The target, Nuclear receptor 2C2-associated protein: MTHSLVCPETVSRVSSVLNRNTRQFGKKHLFDQDEETCWNSDQGPSQWVTLEFPQLIRVSQLQIQFQGGFSSRRGCLEGSQGTQALHKIVDFYPEDNNSLQTFPIPAAEVDRLKVTFEDATDFFGRVVIYHLRVLGEKV

The starting binder, a nanobody: QVQLVESGGGLVQAGGSLRLSCAASGISSSIVLAAWYRQDPGKQRALVARIFSSGYIYYDDSVKGRFTISRDNAKNTVHLQMNSLKPEDTAVYYCNADFYDDDNDYWGQGTQVTVSS

The predicted pose of the binder on its target:
Amino acid sequence: MTHSLVCPETVSRVSSVLNRNTRQFGKKHLFDQDEETCWNSDQGPSQWVTLEFPQLIRVSQLQIQFQGGFSSRRGCLEGSQGTQALHKIVDFYPEDNNSLQTFPIPAAEVDRLKVTFEDATDFFGRVVIYHLRVLGEKV
Amino acid sequence: QVQLVESGGGLVQAGGSLRLSCAASGISSSIVLAAWYRQDPGKQRALVARIFSSGYIYYDDSVKGRFTISRDNAKNTVHLQMNSLKPEDTAVYYCNADFYDDDNDYWGQGTQVTVSS
């Protein structure tokens, strides 16, 4: 049964936050289920989110809701276990709109994930994400 | 202010044991993830072991079966029991921790472990 894998013990980090204002634009808004809050990155050539899970997971699906105009034309999911180097799992190609988009992931057993967003639709390379959901099974 | 303070390092002969401790102070929330890293001269810090508040533990292959990471929830401390030490274990060991509801991760200043043949 597929369900959300991010939990209070999951440790996350992001590449940047607009004006370093973590209260208003920070990473916690990716996972708070609040339709009015979001992670706003700062400018740059690529943006990313890392997640470290408190157990081995088998990820099968990502769901991402961008703000149109601040989306990514190309995303990359990487993962690993423990101290092993991150390896690519899959590339995905979001559309530039406000919908919650679903990306199937080839099953991978990991305890760390990195999602990289490249080729932003915003000229300065910012991304704005209301929800990032990692779905799958605990191993 | 949050501080991580390591202790327990020192000089030991090969085959011996040391117990490293890391105590957190100046924080109102609990540790969610704690780790021990090592740094060799001229190299980047490398993960040795980590432990989540859930009890999920990871060890680098080079220390499995010899090192044990543990935490004392009541004292907000983390330990690394280092057994069957080898000269290759000689390094500065750093404590690293992440806390609930805190966007920062924190590092100790390091403790030297020296293993002589």
């Amino acid at each position: 049964m597929t369900h959300s894998l991010v939990c209070p013990e999951t440790v996350s980090r992001v590449s940047s936050v607009l004006n370093r204002n973590t209260r208003q634009f920070g990473k916690k808004h990716l996972f708070d289920q609040d339709e009015e809050t979001c992670w706003n990155s700062d400018q740059g050539p690529s943006q990313w989110v890392t997640l470290e899970f408190p157990q081995l997971i088998r990820v099968s699906q990502l769901q991402i809701q961008f703000q149109g105009g601040f989306s990514s034309r190309r995303g990359c999911l990487e993962g690993s276990q423990g101290t092993q180097a991150l390896h690519k799992i899959v590339d995905f190609y979001p559309e530039d709109n406000n919908s919650l988009q679903t990306f199937p992931i080839p099953a991978a057993e990991v305890d760390r994930l990195k999602v990289t967003f490249e080729d932003a639709t915003d000229f300065f390379g910012r991304v704005v994400i209301y929800h990032l959901r990692v779905l799958g099974e605990k191993v | 202010q949050v501080q991580l303070v390591e202790s327990g390092g020192g000089l030991v002969q090969a085959g011996g044991s040391l117990r490293l401790s890391c105590a957190a102070s100046g924080i109102s929330s609990s540790i969610v993830l704690a780790a021990w890293y090592r740094q060799d001269p001229g190299k980047q810090r490398a993960l040795v072991a980590r432990i989540f508040s859930s009890g999920y533990i990871y060890y680098d292959d080079s220390v499995k079966g010899r090192f044990t990471i543990s935490r004392d929830n009541a004292k907000n401390t983390v330990h690394l029991q280092m057994n069957s030490l080898k000269p290759e274990d000689t390094a500065v060991y750093y404590c690293n921790a992440d806390f609930y509801d805190d966007d920062n991760d924190y590092w100790g200043q390091g403790t030297q472990v020296t293993v002589s043949s």

The site centres on the target's strand residues Val11, Glu52 and Phe53 and its loop residue Pro54. Target Glu9, Arg13, Lys27 and Asp111 offer further charged side chains, while Gly82 and Thr83 provide another loop surface. All three of the nanobody's binding loops (CDRs) take part. Numbering is sequential along each chain and follows no antibody scheme. All structures and outcomes here are computed, not measured.

Would V32Q with D105E change how strongly the starting design is predicted to bind?

Prediction: Yes, it binds more weakly. In the starting binder, Val32 of CDR1 rests against target Glu9 and Val11, and Asp105 of CDR3 forms a salt bridge with target Arg13. Both replacements are longer and may fit less well, but the variant cannot be placed reliably, and neither swap can be blamed alone. The starting design remains the incumbent, the best so far.

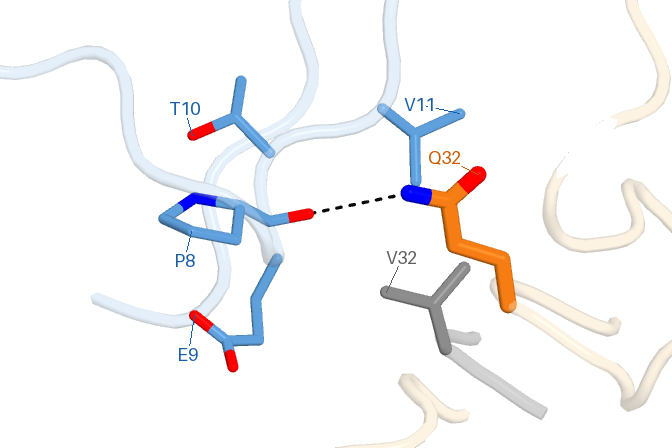
V32Q beside target Glu9 and Val11, with the old side chain gray, the new one orange and target residues blue. These views use one predicted model apiece and draw its polar contacts as dashes; the discussion ignores those that don't recur across predictions.

Does Y59T with D103E make the modelled association less stable?

Prediction: No, it becomes more stable. In CDR3, Asp103 touches target Lys27, while the longer glutamate also reaches target Thr22. Binder position 59 in CDR2 makes no steady contact before or after, though its neighbour Tyr58 gains a hydrogen bond to target Thr83. Either swap could be responsible, and both carry forward.

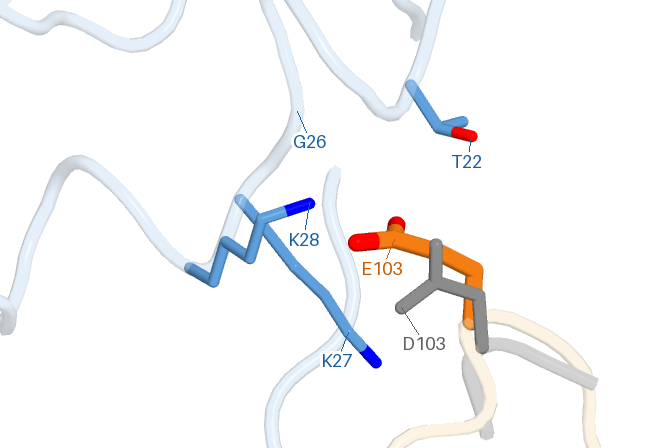
D103E beside target Thr22 and Lys27.

What happens to predicted binding with S54T?

Prediction: It improves greatly. The incumbent's Ser54, in CDR2, only grazes target Pro54, whereas threonine sits against both that proline and target Glu9. Its extra methyl group probably fills a small gap while the side chain stays compact and keeps its hydroxyl. The swap joins the incumbent.

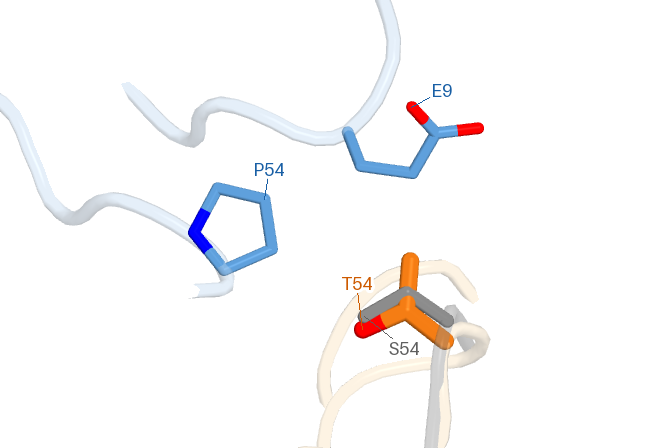
S54T beside target Glu9 and Pro54.

Is computed binding gained or reduced with F52Y and D105L?

Prediction: Sharply reduced. Binder Phe52, in CDR2, lies against target Glu52, Phe53 and Pro54, where an added hydroxyl may be hard to accommodate. Leucine at binder position 105 cannot keep the salt bridge to target Arg13. With no dependable pose and two swaps at once, the cause stays open. Neither is kept.

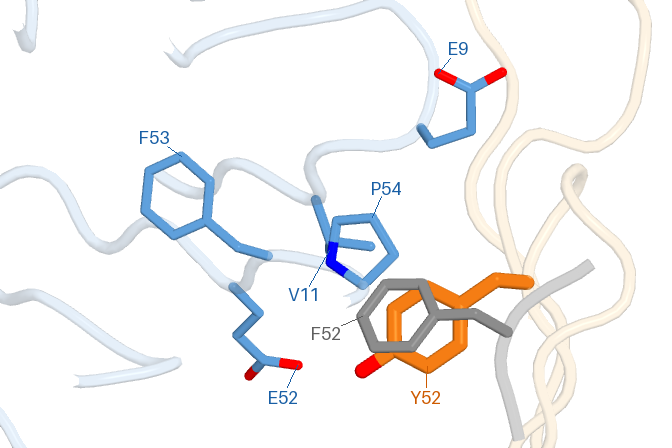
F52Y beside target Glu52, Phe53 and Pro54.

In predicted binding, is the V32D variant an improvement or a regression from the incumbent?

Prediction: A large regression. Binder Val32 offers a nonpolar surface to target Glu9 and Val11. Aspartate would put a negative charge beside an acid and a hydrophobic side chain, a plausible mismatch, although the variant's position on the target is uncertain. Valine stays.

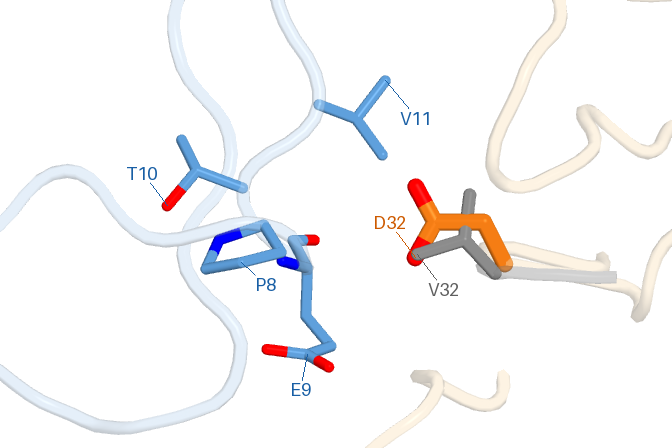
V32D laid onto the incumbent's pose, beside target Glu9 and Val11.

Would R50N with D105V leave the nanobody binding any differently in the model?

Prediction: Yes, far more weakly. The incumbent pairs Arg50 of CDR2 with target Asp111, and its Asp105 with target Arg13. Neutral replacements can form neither salt bridge, which may explain the drop. No trustworthy pose emerges, the two effects cannot be separated, and both swaps are dropped.

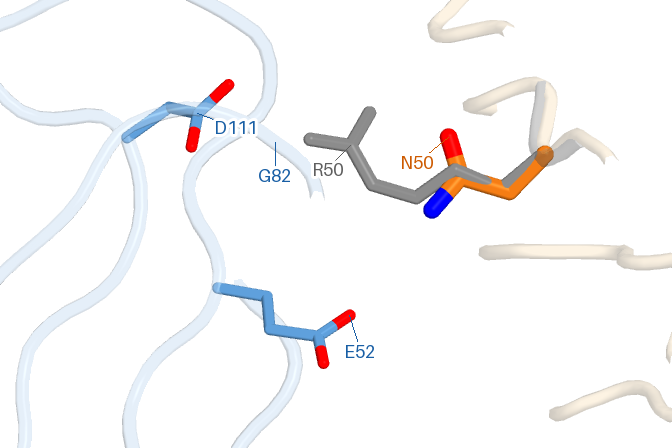
R50N laid onto the incumbent's pose, beside target Glu52, Gly82 and Asp111.

Does F52V make the computed association less stable?

Prediction: Yes, much less stable. Here binder Phe52 changes alone. Valine is also hydrophobic, but it is probably too short to cover target Glu52, Phe53 and Pro54 as the flat ring does. The new contacts cannot be read with confidence, and the incumbent keeps phenylalanine.

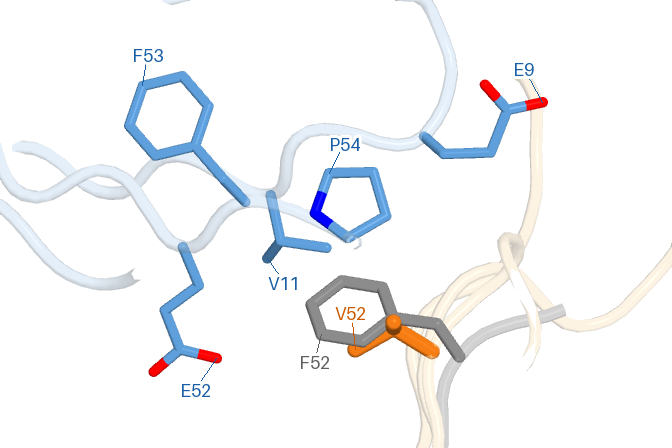
F52V laid onto the incumbent's pose, beside target Glu52, Phe53 and Pro54.

What happens to modelled binding if we go with D105F?

Prediction: It is roughly unchanged. Phenylalanine gives up the salt bridge but still leans on target Arg13. Binder Asn96 gains a hydrogen bond to that arginine, and binder Leu33 and Glu103 reach target Glu52 and Gly26 respectively, while hydrogen bonds to target Thr83 and Lys27 disappear. Gains and losses seem to cancel, so the incumbent stands. This tolerance hints that F52Y and R50N mattered in the earlier pairs, though leucine and valine need not behave like phenylalanine.

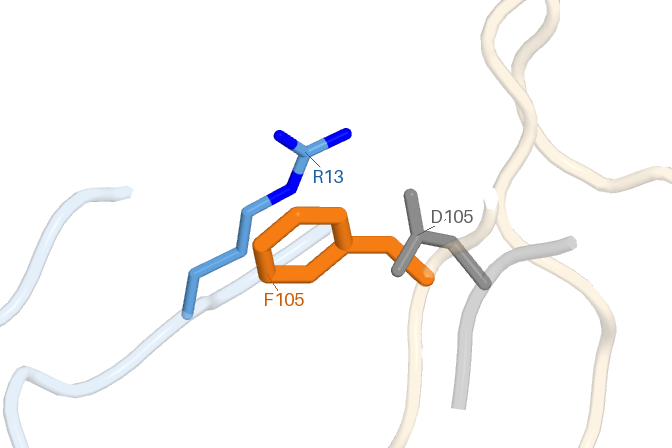
D105F beside target Arg13.

Is predicted binding gained or reduced with Y100G?

Prediction: Greatly reduced. Tyr100 in CDR3 lies against target Glu9 and hydrogen-bonds to it, while glycine makes no lasting contact. Losing both the ring and the hydroxyl is the likely cost, and glycine may also loosen the loop. Tyrosine is retained.

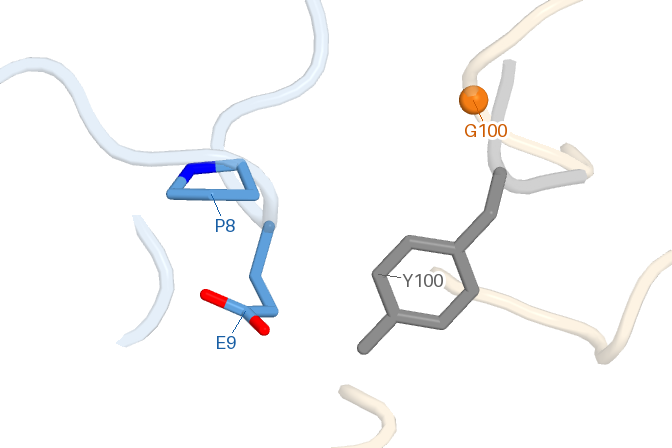
Y100G beside target Pro8 and Glu9.

For computed binding, is the variant with R50L and Y56E an improvement or a regression?

Prediction: A severe regression. Both original CDR2 residues engage target Asp111, Arg50 through a salt bridge and Tyr56 through a hydrogen bond. The tyrosine also covers target Pro54 and Gln55. The swaps would strip the aspartate of these partners and bring another acid near it. That reading is an inference, since the variant has no reliable pose, and the pair is discarded.

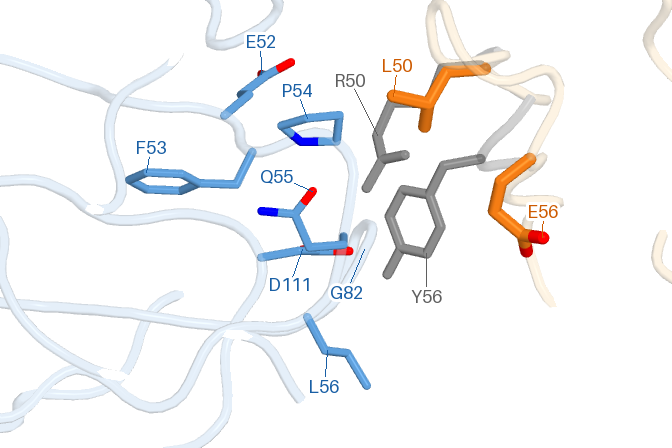
Y56E and R50L laid onto the incumbent's pose, beside target Glu52, Pro54, Gln55 and Asp111.

Would Y58N change the strength of predicted binding?

Prediction: Yes, it becomes stronger. Tyr58 in CDR2 touches target Gly82 and Thr83 and hydrogen-bonds to the latter. Asparagine keeps only the glycine contact, but binder Asp60 now meets target Thr83, and binder Leu33 meets target Glu52. The smaller side chain may let the surrounding surfaces settle closer together. This variant becomes the incumbent.

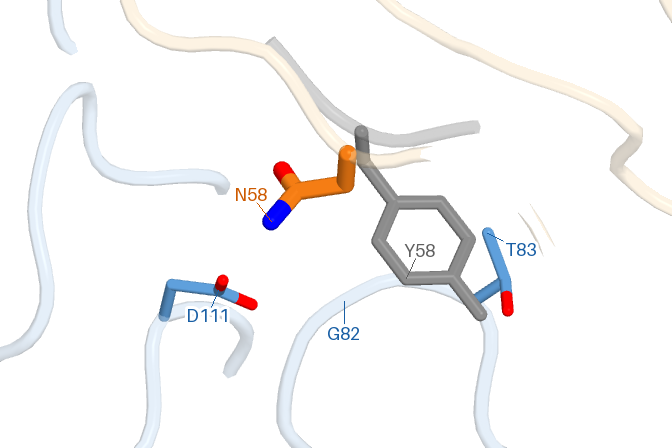
Y58N beside target Gly82 and Thr83.

Does T54R destabilize the modelled complex?

Prediction: Yes, the association is less stable. Arginine at binder position 54 gains a salt bridge with target Glu9 but loses threonine's contact with target Pro54. Together with the serine comparison, this suggests that a snug fit against the proline is worth more than a charge pair made by a long, flexible side chain. Threonine stays.

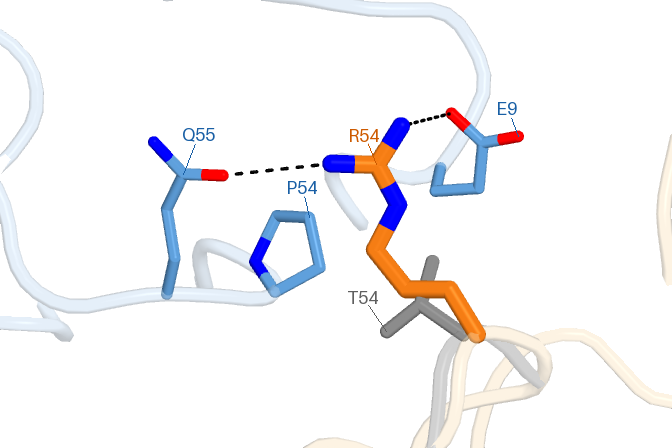
T54R beside target Glu9, Pro54 and Gln55.

What does D98A do to computed binding?

Prediction: Very little; it is about the same. Asp98 in CDR3 touches target Val11 and forms a salt bridge with target Arg13, and alanine keeps only the valine contact. Binder Glu103 also shifts from target Thr22 to Lys28. The bridge appears dispensable, perhaps because binder Asp105 still pairs with the arginine. The swap is not adopted.

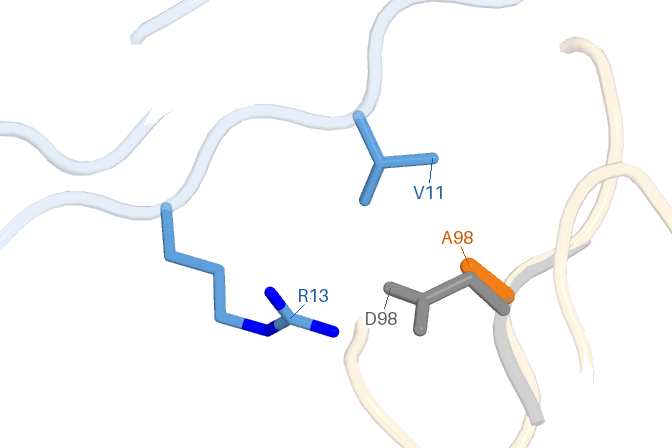
D98A beside target Val11 and Arg13.

Is modelled binding gained or reduced with D98H?

Prediction: Neither; it is essentially unchanged. Histidine contacts target Val11 and Arg13, replacing the salt bridge with a hydrogen bond. Meanwhile binder Val32, Glu103 and Asp105 lose packing against target Val11, Thr22 and Arg13 respectively, which may offset anything the ring adds. The incumbent holds.

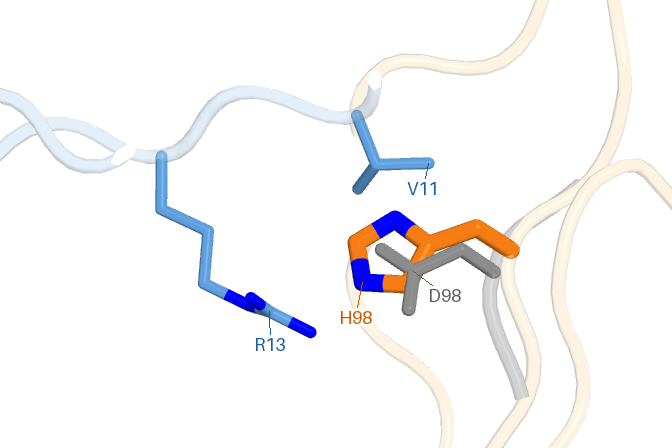
D98H beside target Val11 and Arg13.

In predicted binding, is the L33W variant an improvement or a regression?

Prediction: A large regression. Leu33 in CDR1 fits against target Val11 and Glu52, while tryptophan touches only the valine. Binder Arg50 loses its salt bridge to target Asp111 and ends up near the like-charged target Arg13. Binder Arg50 and Phe52 gain contact with target Val11, but binder Val32 loses it, and framework Leu47 leaves target Thr83. The bulky ring seems to push the interface out of register, so leucine remains.

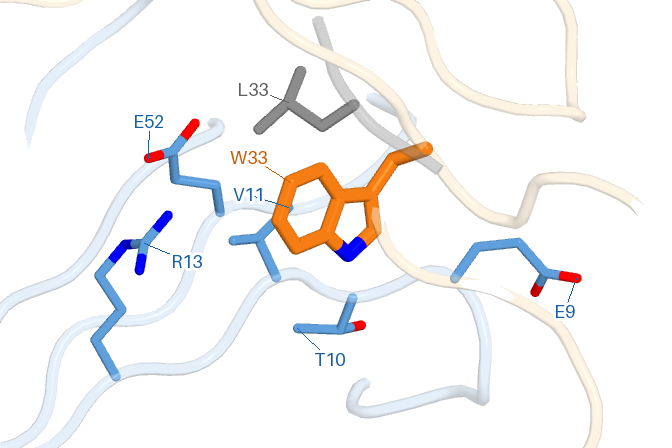
L33W beside target Val11, Arg13 and Glu52.

The best design overall carries S54T, Y58N, Y59T and D103E, and has a confidently modelled interface with far better predicted binding than the start: QVQLVESGGGLVQAGGSLRLSCAASGISSSIVLAAWYRQDPGKQRALVARIFSTGYINTDDSVKGRFTISRDNAKNTVHLQMNSLKPEDTAVYYCNADFYDDENDYWGQGTQVTVSS

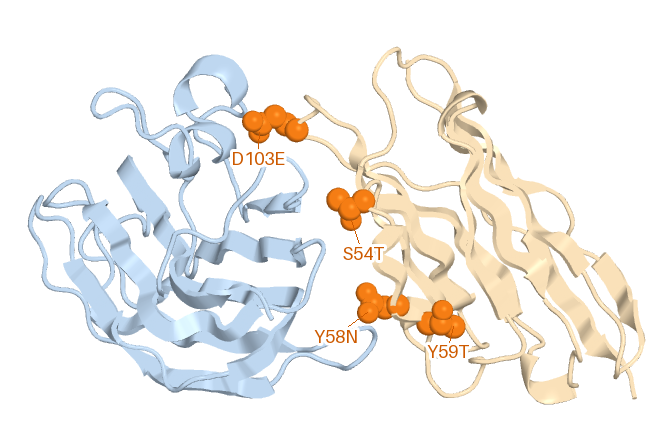
The whole final complex, with the target pale blue, the binder pale orange and side chains that differ from the start as orange spheres.

Against this target, the predictions favor closely sized side chains around Val11 and Pro54. On the binder, that means nonpolar Val32 and Leu33, an aromatic Phe52 and a compact Thr54. They also favor binder Tyr100 against target Glu9, and keeping binder Arg50 and Tyr56 around target Asp111, although those two are changed only in paired swaps.

Elsewhere on the binder, the predictions prefer asparagine to tyrosine at 58, and favor Glu103 and Thr59 as a pair. Positions 98 and 105, facing target Arg13, are more forgiving: alanine or histidine serves at 98 and phenylalanine at 105, each tested separately.

They argue against an acid at binder position 32, great bulk at 33, loss of the rings at 52 or 100, and trading the close fit at 54 for a salt bridge.